Engineer: The target is a PqqD family protein from Bacteroidota, possibly a single domain of it: MNLKWQINPEVLSSKIDEEAILMSFEAESYFGLDPVGSRIWELLSKTPVTADELVVHLMEEYEVNEATCREDVQRFIDDMLAKKLIQQVPVSA

The starting minibinder is: SLLEAAQEYLHEYAEEYEDVLVRLFRFLRRGDEEAERIFMRFIRAIRRILRAARNGEFASPEEVEEAIREVFEALEEAVEELEEEEAQ

This is the structural model for those sequences.
């Protein structure tokens, strides 16, 4: 499925070196992102993107094969969605 | 709306106080328990402001900004005290 993803605008983020911290005020919680996760968050923050587009960007920057990258991207998306840190872009909006 | 104003001010103050947040996070990475209490106090204070703004419990956007600013100022003071305790 070629869904576009975007950050949840209610989540506050702060970059620390190559990592990031995400703050979810409604959930009273926070989450750390390692350097790769922080980079994905940056890409999502600029414009809504698909998983395929994330894979393309990451393979340009990191030494990783497509299968591994795609697995990592999908796991990232699933995890972030479960934590309500990202959301699907409305189709008609 | 008052909620939209609160969200905009929150982002503005987070940018202004980014160095404070970064300093606090470095304590959090080390498992510092006081840093965790400071951070959770900050998170809960902002949550309360956002809920109050949603419920129309502020008279104006300016009151919302003042509340948010006070939380960030308190955060900065707490981080400075945390840093002073470590230096002793």
């Amino acid at each position: 499925m070629n869904l576009k993803w975007q950050i949840n605008p209610e989540v506050l983020s702060s970059k620390i070196d190559e990592e990031a911290i995400l703050m979810s005020f409604e959930a009273e919680s926070y989450f750390g992102l390692d350097p790769v996760g922080s980079r994905i968050w940056e890409l999502l923050s600029k414009t809504p993107v698909t998983a395929d587009e994330l894979v393309v960007h990451l393979m340009e920057e990191y030494e990783v094969n497509e299968a591994t990258c795609r697995e990592d991207v999908q796991r990232f998306i699933d995890d972030m969605l479960a934590k309500k840190l990202i959301q699907q872009v409305p189709v008609s909006a | 709306s008052l909620l939209e104003a609160a969200q905009e001010y929150l982002h503005e103050y987070a940018e202004e106080y980014e160095d404070v947040l970064v300093r606090l996070f470095r304590f959090l990475r080390r498992g510092d328990e006081e840093a965790e209490r400071i951070f959770m106090r900050f998170i809960r204070a902002i949550r309360r402001i956002l809920r109050a703004a949603r419920n129309g419990e502020f008279a104006s956007p300016e009151e919302v900004e003042e509340a948010i600013r006070e939380v960030f100022e308190a955060l900065e003071e707490a981080v400075e005290e945390l840093e002073e305790e470590e230096a002793q």

Analyst: All structures and binding outcomes here are computed, not measured.

Engineer: What do binder mutations L28->I, R29->N and R47->N do?

Analyst: The mutant ranks lower than the starting design. In the binder's first helix, position 29 loses salt bridges to target D17 and E19. In its second, N47 hydrogen-bonds to target E28 but gives up arginine's salt bridges to E26 and E28. Removing positive charge beside these acidic residues probably hurts.

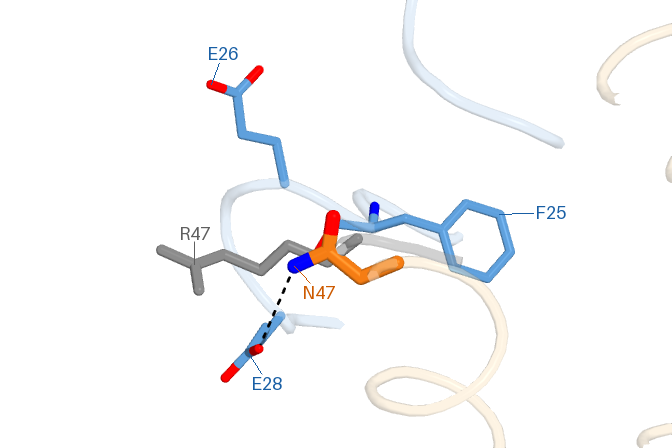
R47->N near target F25, E26 and E28, with the old side chain gray, the new one orange and target residues blue. The close-ups each come from a single predicted structure, whose polar contacts are dashed; a bond that most other predictions lack is treated as absent in the text.

Engineer: And L10->I, F42->Y and R47->F?

Analyst: It ranks far lower, with no reliable placement on the target. All three original side chains touch target F25, and phenylalanine cannot replace R47's salt bridges, but the blame can't be divided.

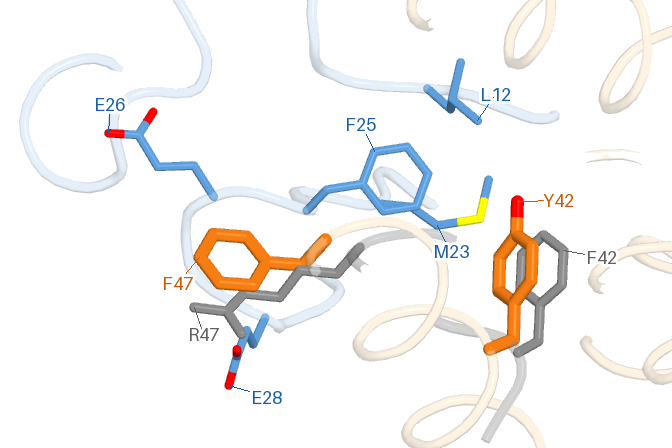
R47->F and F42->Y with target L12, M23, F25, E26 and E28.

Engineer: How about F25->L with R47->K?

Analyst: The modelled interface improves, making this the current lead. Binder L25 keeps the phenylalanine's contacts with target I16 and I21 and adds M23, perhaps fitting those greasy strand residues better. K47 retains the salt bridge to target E28 and the hydrogen bond to E26's backbone. Binder Q7 and H11 also gain contacts around target P9 to L12.

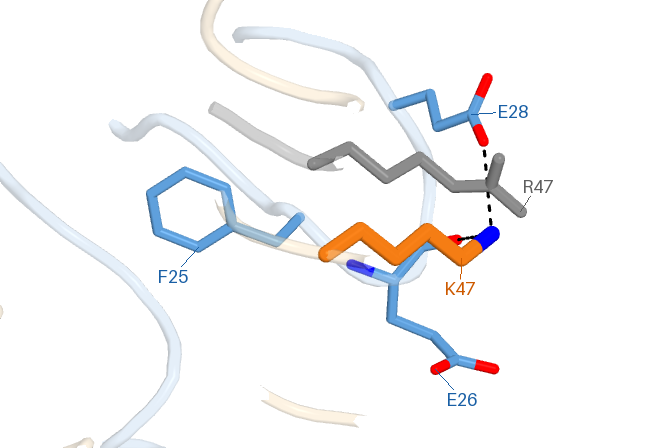
R47->K beside target F25, E26 and E28.

Engineer: What about L28->I, F39->L, F42->T and K47->Y?

Analyst: The modelled interface deteriorates sharply against the current lead. T42 no longer reaches target F25, L39 loses target S29, and Y47 lies against target E26 and E28 without lysine's polar bonds. Lost bulk and lost charge may both contribute.

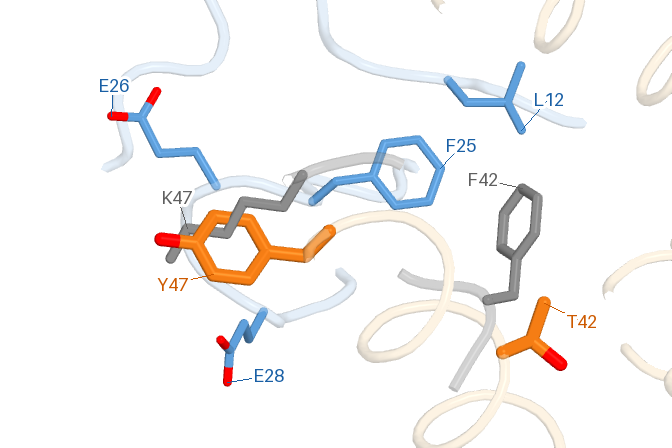
K47->Y and F42->T with target L12, F25, E26 and E28.

Engineer: Suppose we take L3->A, L25->I and E36->T?

Analyst: That ranks lower. I25 adds target Y30 to leucine's contacts, but positions 3 and 36 lose their faint ones. Binder R29 also leaves target I16, and binder L50 leaves target F25, so the helices may sit less snugly.

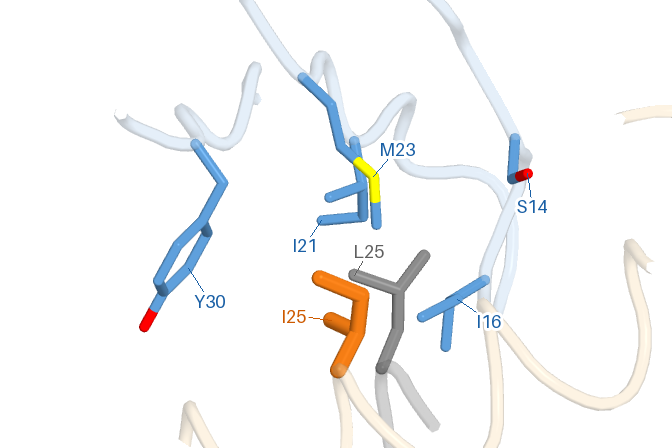
L25->I among target S14, I16, I21, M23 and Y30.

Engineer: What happens with L21->I, L28->M, E36->L and F42->W?

Analyst: The ranking is essentially unchanged, and the current lead stays. I21 still meets target M23, and M28 still meets target Y30. The larger W42 extends from target F25 to L12 and M23, without a net benefit in this combination.

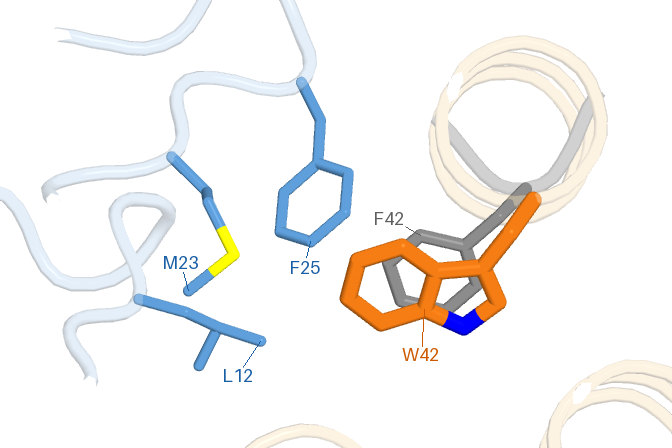
F42->W with target L12, M23 and F25.

Engineer: And R29->L with L50->I?

Analyst: This mutant ranks much lower. R29 rests against target I16, and L50 against target E10 and F25, whereas neither replacement holds a contact. Leucine may lack the reach at 29, and isoleucine's branching near the backbone may fit poorly at 50.

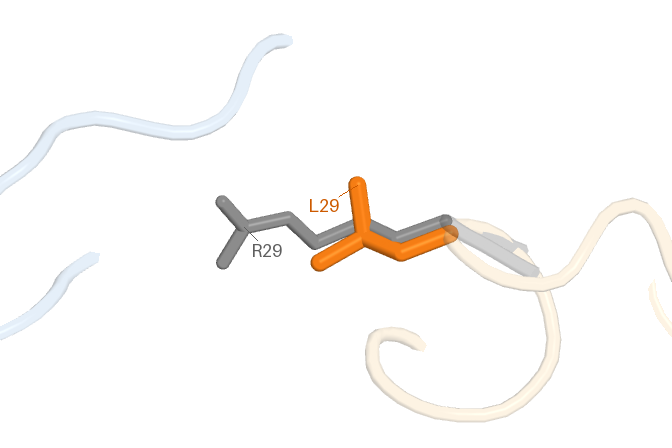
R29->L, with the old binder laid onto the new pose and no target residue close enough to draw.

Engineer: How do L10->Q, R29->K, F39->H and R44->N fare?

Analyst: They rank far lower, and the docking becomes uncertain. Polar groups replace L10, which touches target L12 and F25, and F39, which covers target M23, S29 and Y30. That probably suits these largely nonpolar patches badly. N44 also lacks the charge that pairs R44 with target E28.

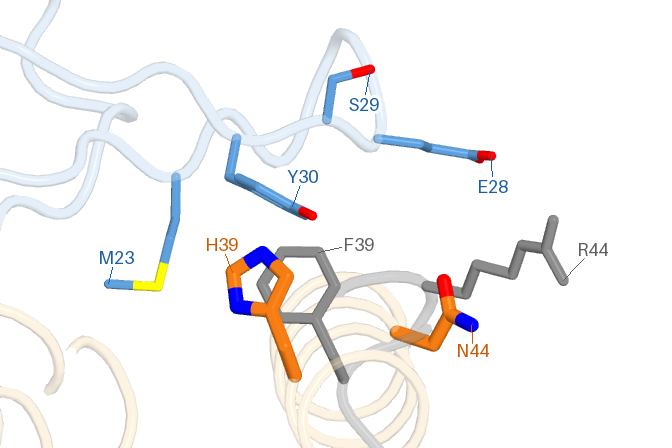
F39->H and R44->N near target M23, E28, S29 and Y30.

Engineer: What of L3->Y, L10->E, H11->W and R54->H?

Analyst: The modelled interface deteriorates badly, leaving no trustworthy arrangement. Binder position 10 now carries a charge where leucine meets hydrophobic residues. H11's hydrogen bond to the backbone of target P9 and R54's salt bridge to target E10 are also at stake.

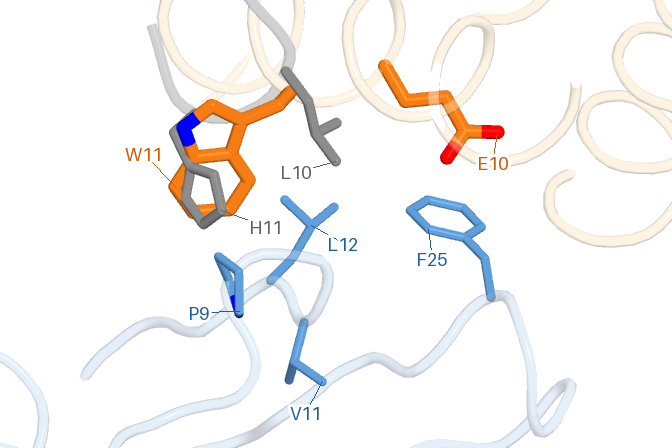
H11->W and L10->E with target P9, V11, L12 and F25.

Engineer: And Q7->F, L10->W and I46->Y?

Analyst: The ranking falls a long way, with no dependable complex predicted. Phenylalanine cannot make Q7's hydrogen bond to target E10. L10 and I46 both touch target F25, and large rings there may crowd it.

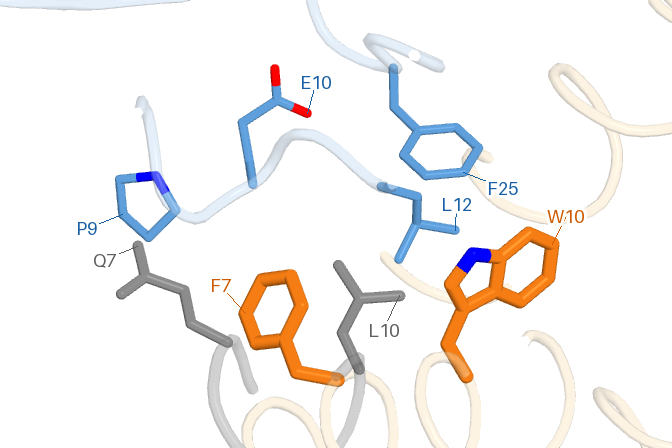
L10->W and Q7->F with target P9, E10, L12 and F25.

Engineer: What about H11->Q, E18->L, L28->H and F42->Y?

Analyst: It ranks far lower, and the binder's position is unresolved. Glutamine removes the H11 ring from target L12, while H28 and Y42 bring polar groups where the originals meet target Y30 and F25. Any of these could be responsible.

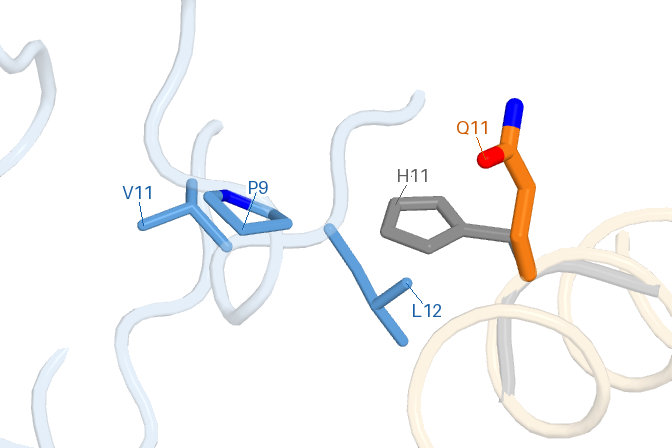
H11->Q laid onto the earlier design's pose, with target P9, V11 and L12.

Engineer: How does L3->E, H11->L and F39->Y compare?

Analyst: Much lower in rank, without a credible binding geometry. Leucine's side chain cannot hydrogen-bond to target P9 as H11 does, and tyrosine adds a hydroxyl that may not fit near target M23 and Y30. L3 only grazes target E10.

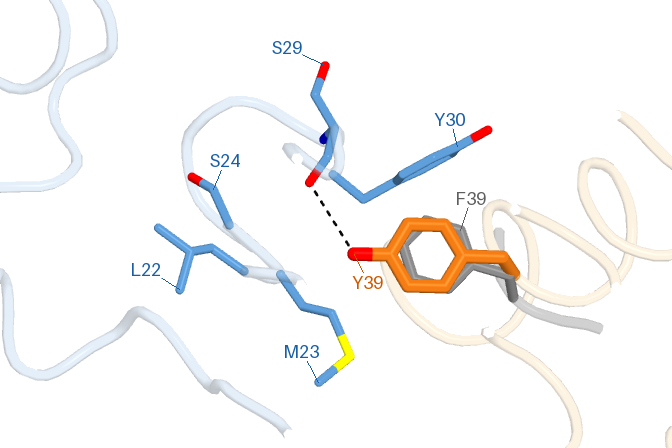
F39->Y among target L22, M23, S24, S29 and Y30.

Engineer: And E18->F, E36->T and L50->S?

Analyst: The modelled interface deteriorates severely, and no clear pose emerges. E18 only brushes target S14 and K15, as E36 does target Y30. Trading L50's cover of target F25 for a small polar serine is a plausible cause, though not isolated.

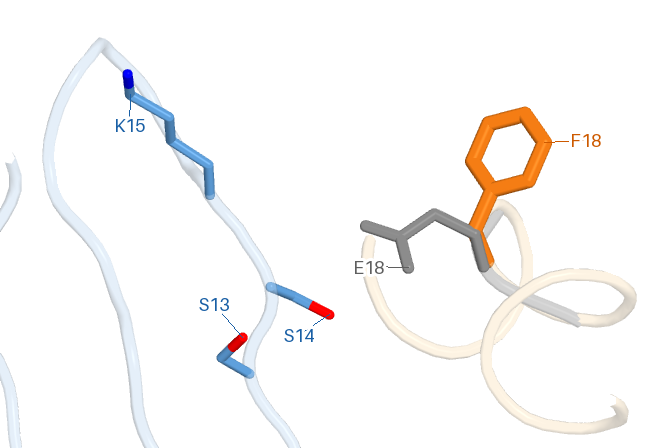
E18->F laid onto the earlier design's pose, with target S13, S14 and K15.

Engineer: What follows from F39->I and M40->K?

Analyst: A steep drop in rank. I39 keeps target Y30 but loses M23 and S29, suggesting that the flat phenyl ring spans this patch better. K40, like methionine, hardly reaches target E28. Binder Q7 also loses target P9 and E10.

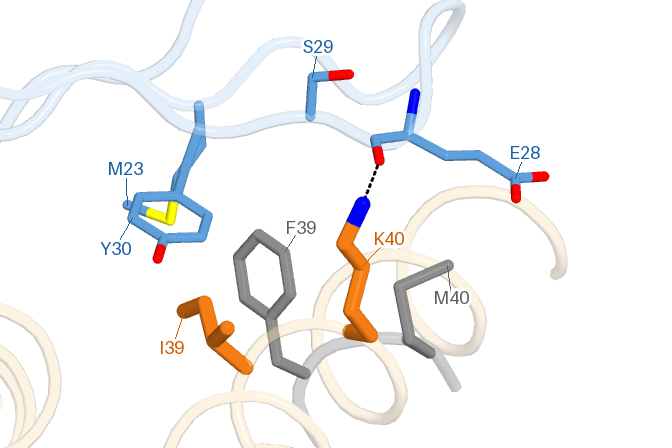
F39->I and M40->K with target M23, E28, S29 and Y30.

Engineer: And H11->M with R26->T?

Analyst: The pair ranks far lower. M11 loses the hydrogen bond to target P9 and only skims L12. T26 gives up the salt bridge to target D17 and most contact with I16. Two polar anchors disappear together, which probably explains it.

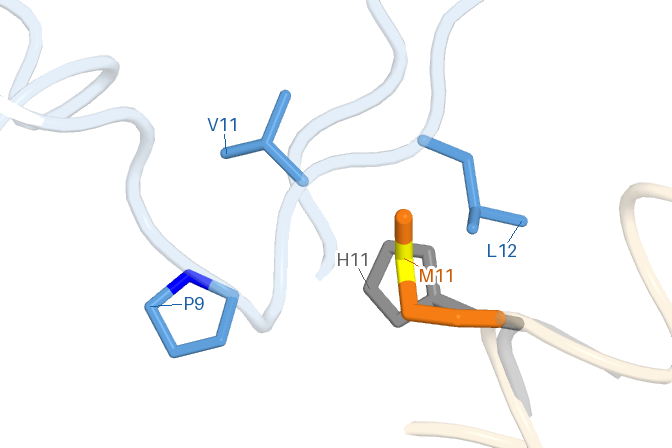
H11->M beside target P9, V11 and L12.

Engineer: What do E16->K, F42->W and I43->T give?

Analyst: This ranks higher and becomes the current lead. W42 again spans target L12, M23 and F25, while the smaller T43 keeps target F25 but leaves E28. Position 16 stays off the interface. Binder E36 gains a hydrogen bond to target Y30. Since the earlier W42 mutant brought no gain, tryptophan can't take sole credit.

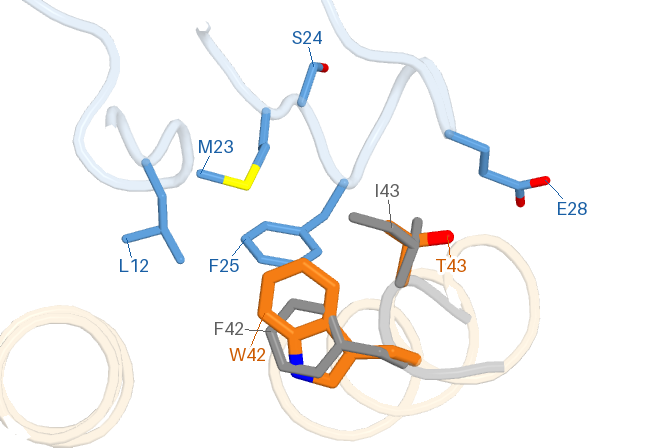
F42->W and I43->T with target L12, M23, S24, F25 and E28.

Engineer: And Q7->I, A14->G, R44->H and R51->Q?

Analyst: The modelled interface improves, so these mutations are kept too. I7 lies against target P9 and E10 without glutamine's hydrogen bond, and G14 loosens contact with target L12. H44 meets target E28 through a hydrogen bond instead of a salt bridge, and binder T43 now touches E28. Position 51 has no lasting contact either way. These contacts don't clearly explain the gain.

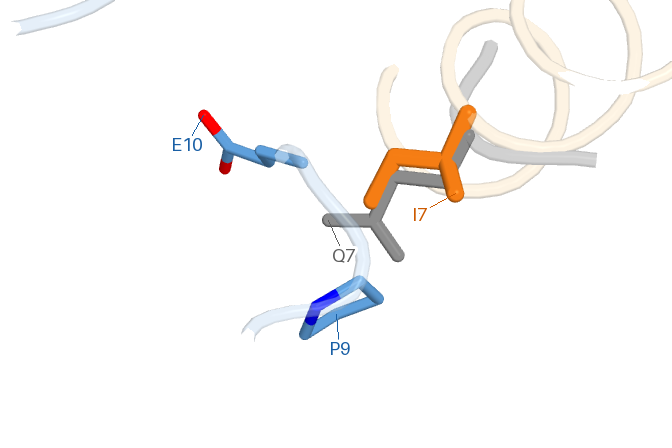
Q7->I beside target P9 and E10.

Engineer: Which design is best overall?

Analyst: That one, which carries F25->L, R47->K, E16->K, F42->W, I43->T, Q7->I, A14->G, R44->H and R51->Q. It ranks far above the start, with a confidently predicted interface. Its sequence is: SLLEAAIEYLHEYGEKYEDVLVRLLRFLRRGDEEAERIFMRWTHAIKRILQAARNGEFASPEEVEEAIREVFEALEEAVEELEEEEAQ

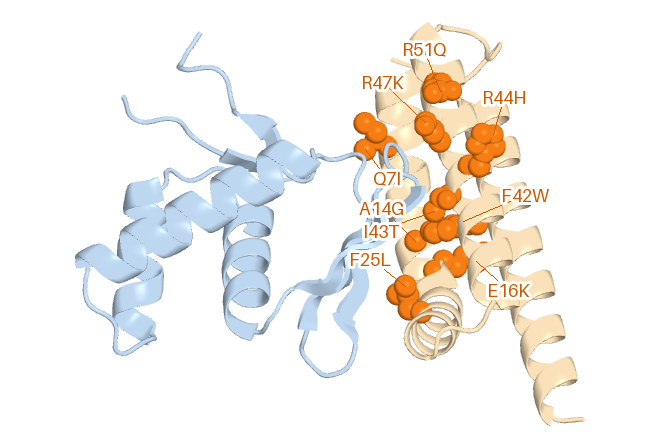
The whole final complex, with the target pale blue, the binder pale orange and side chains that differ from the start as orange spheres.

Engineer: What does this target want from a binder?

Analyst: The predictions favor a hydrophobic center with polar anchors around it, though grouped mutations make each position's role an inference. Target F25 is surrounded by binder L10, W42, T43, I46, K47 and L50, with leucine preferred at 10 and 50 and tryptophan or phenylalanine at 42. Binder F39 spans target M23, S29 and Y30, while leucines at 21, 25 and 28 cover target M23, I16, I21 and Y30.

At the edges, they favor binder H11 bonding to target P9's backbone, and positive side chains facing the target's acids: R26 and R29 at D17, K47 at E28, and R54 at E10. Binder position 44 accepts histidine or arginine opposite target E28.

They argue against replacing binder L10, H11, R29, F39 or L50, putting tyrosine or threonine at 42, or removing the charge at 47. Every mutant containing such a change ranks lower.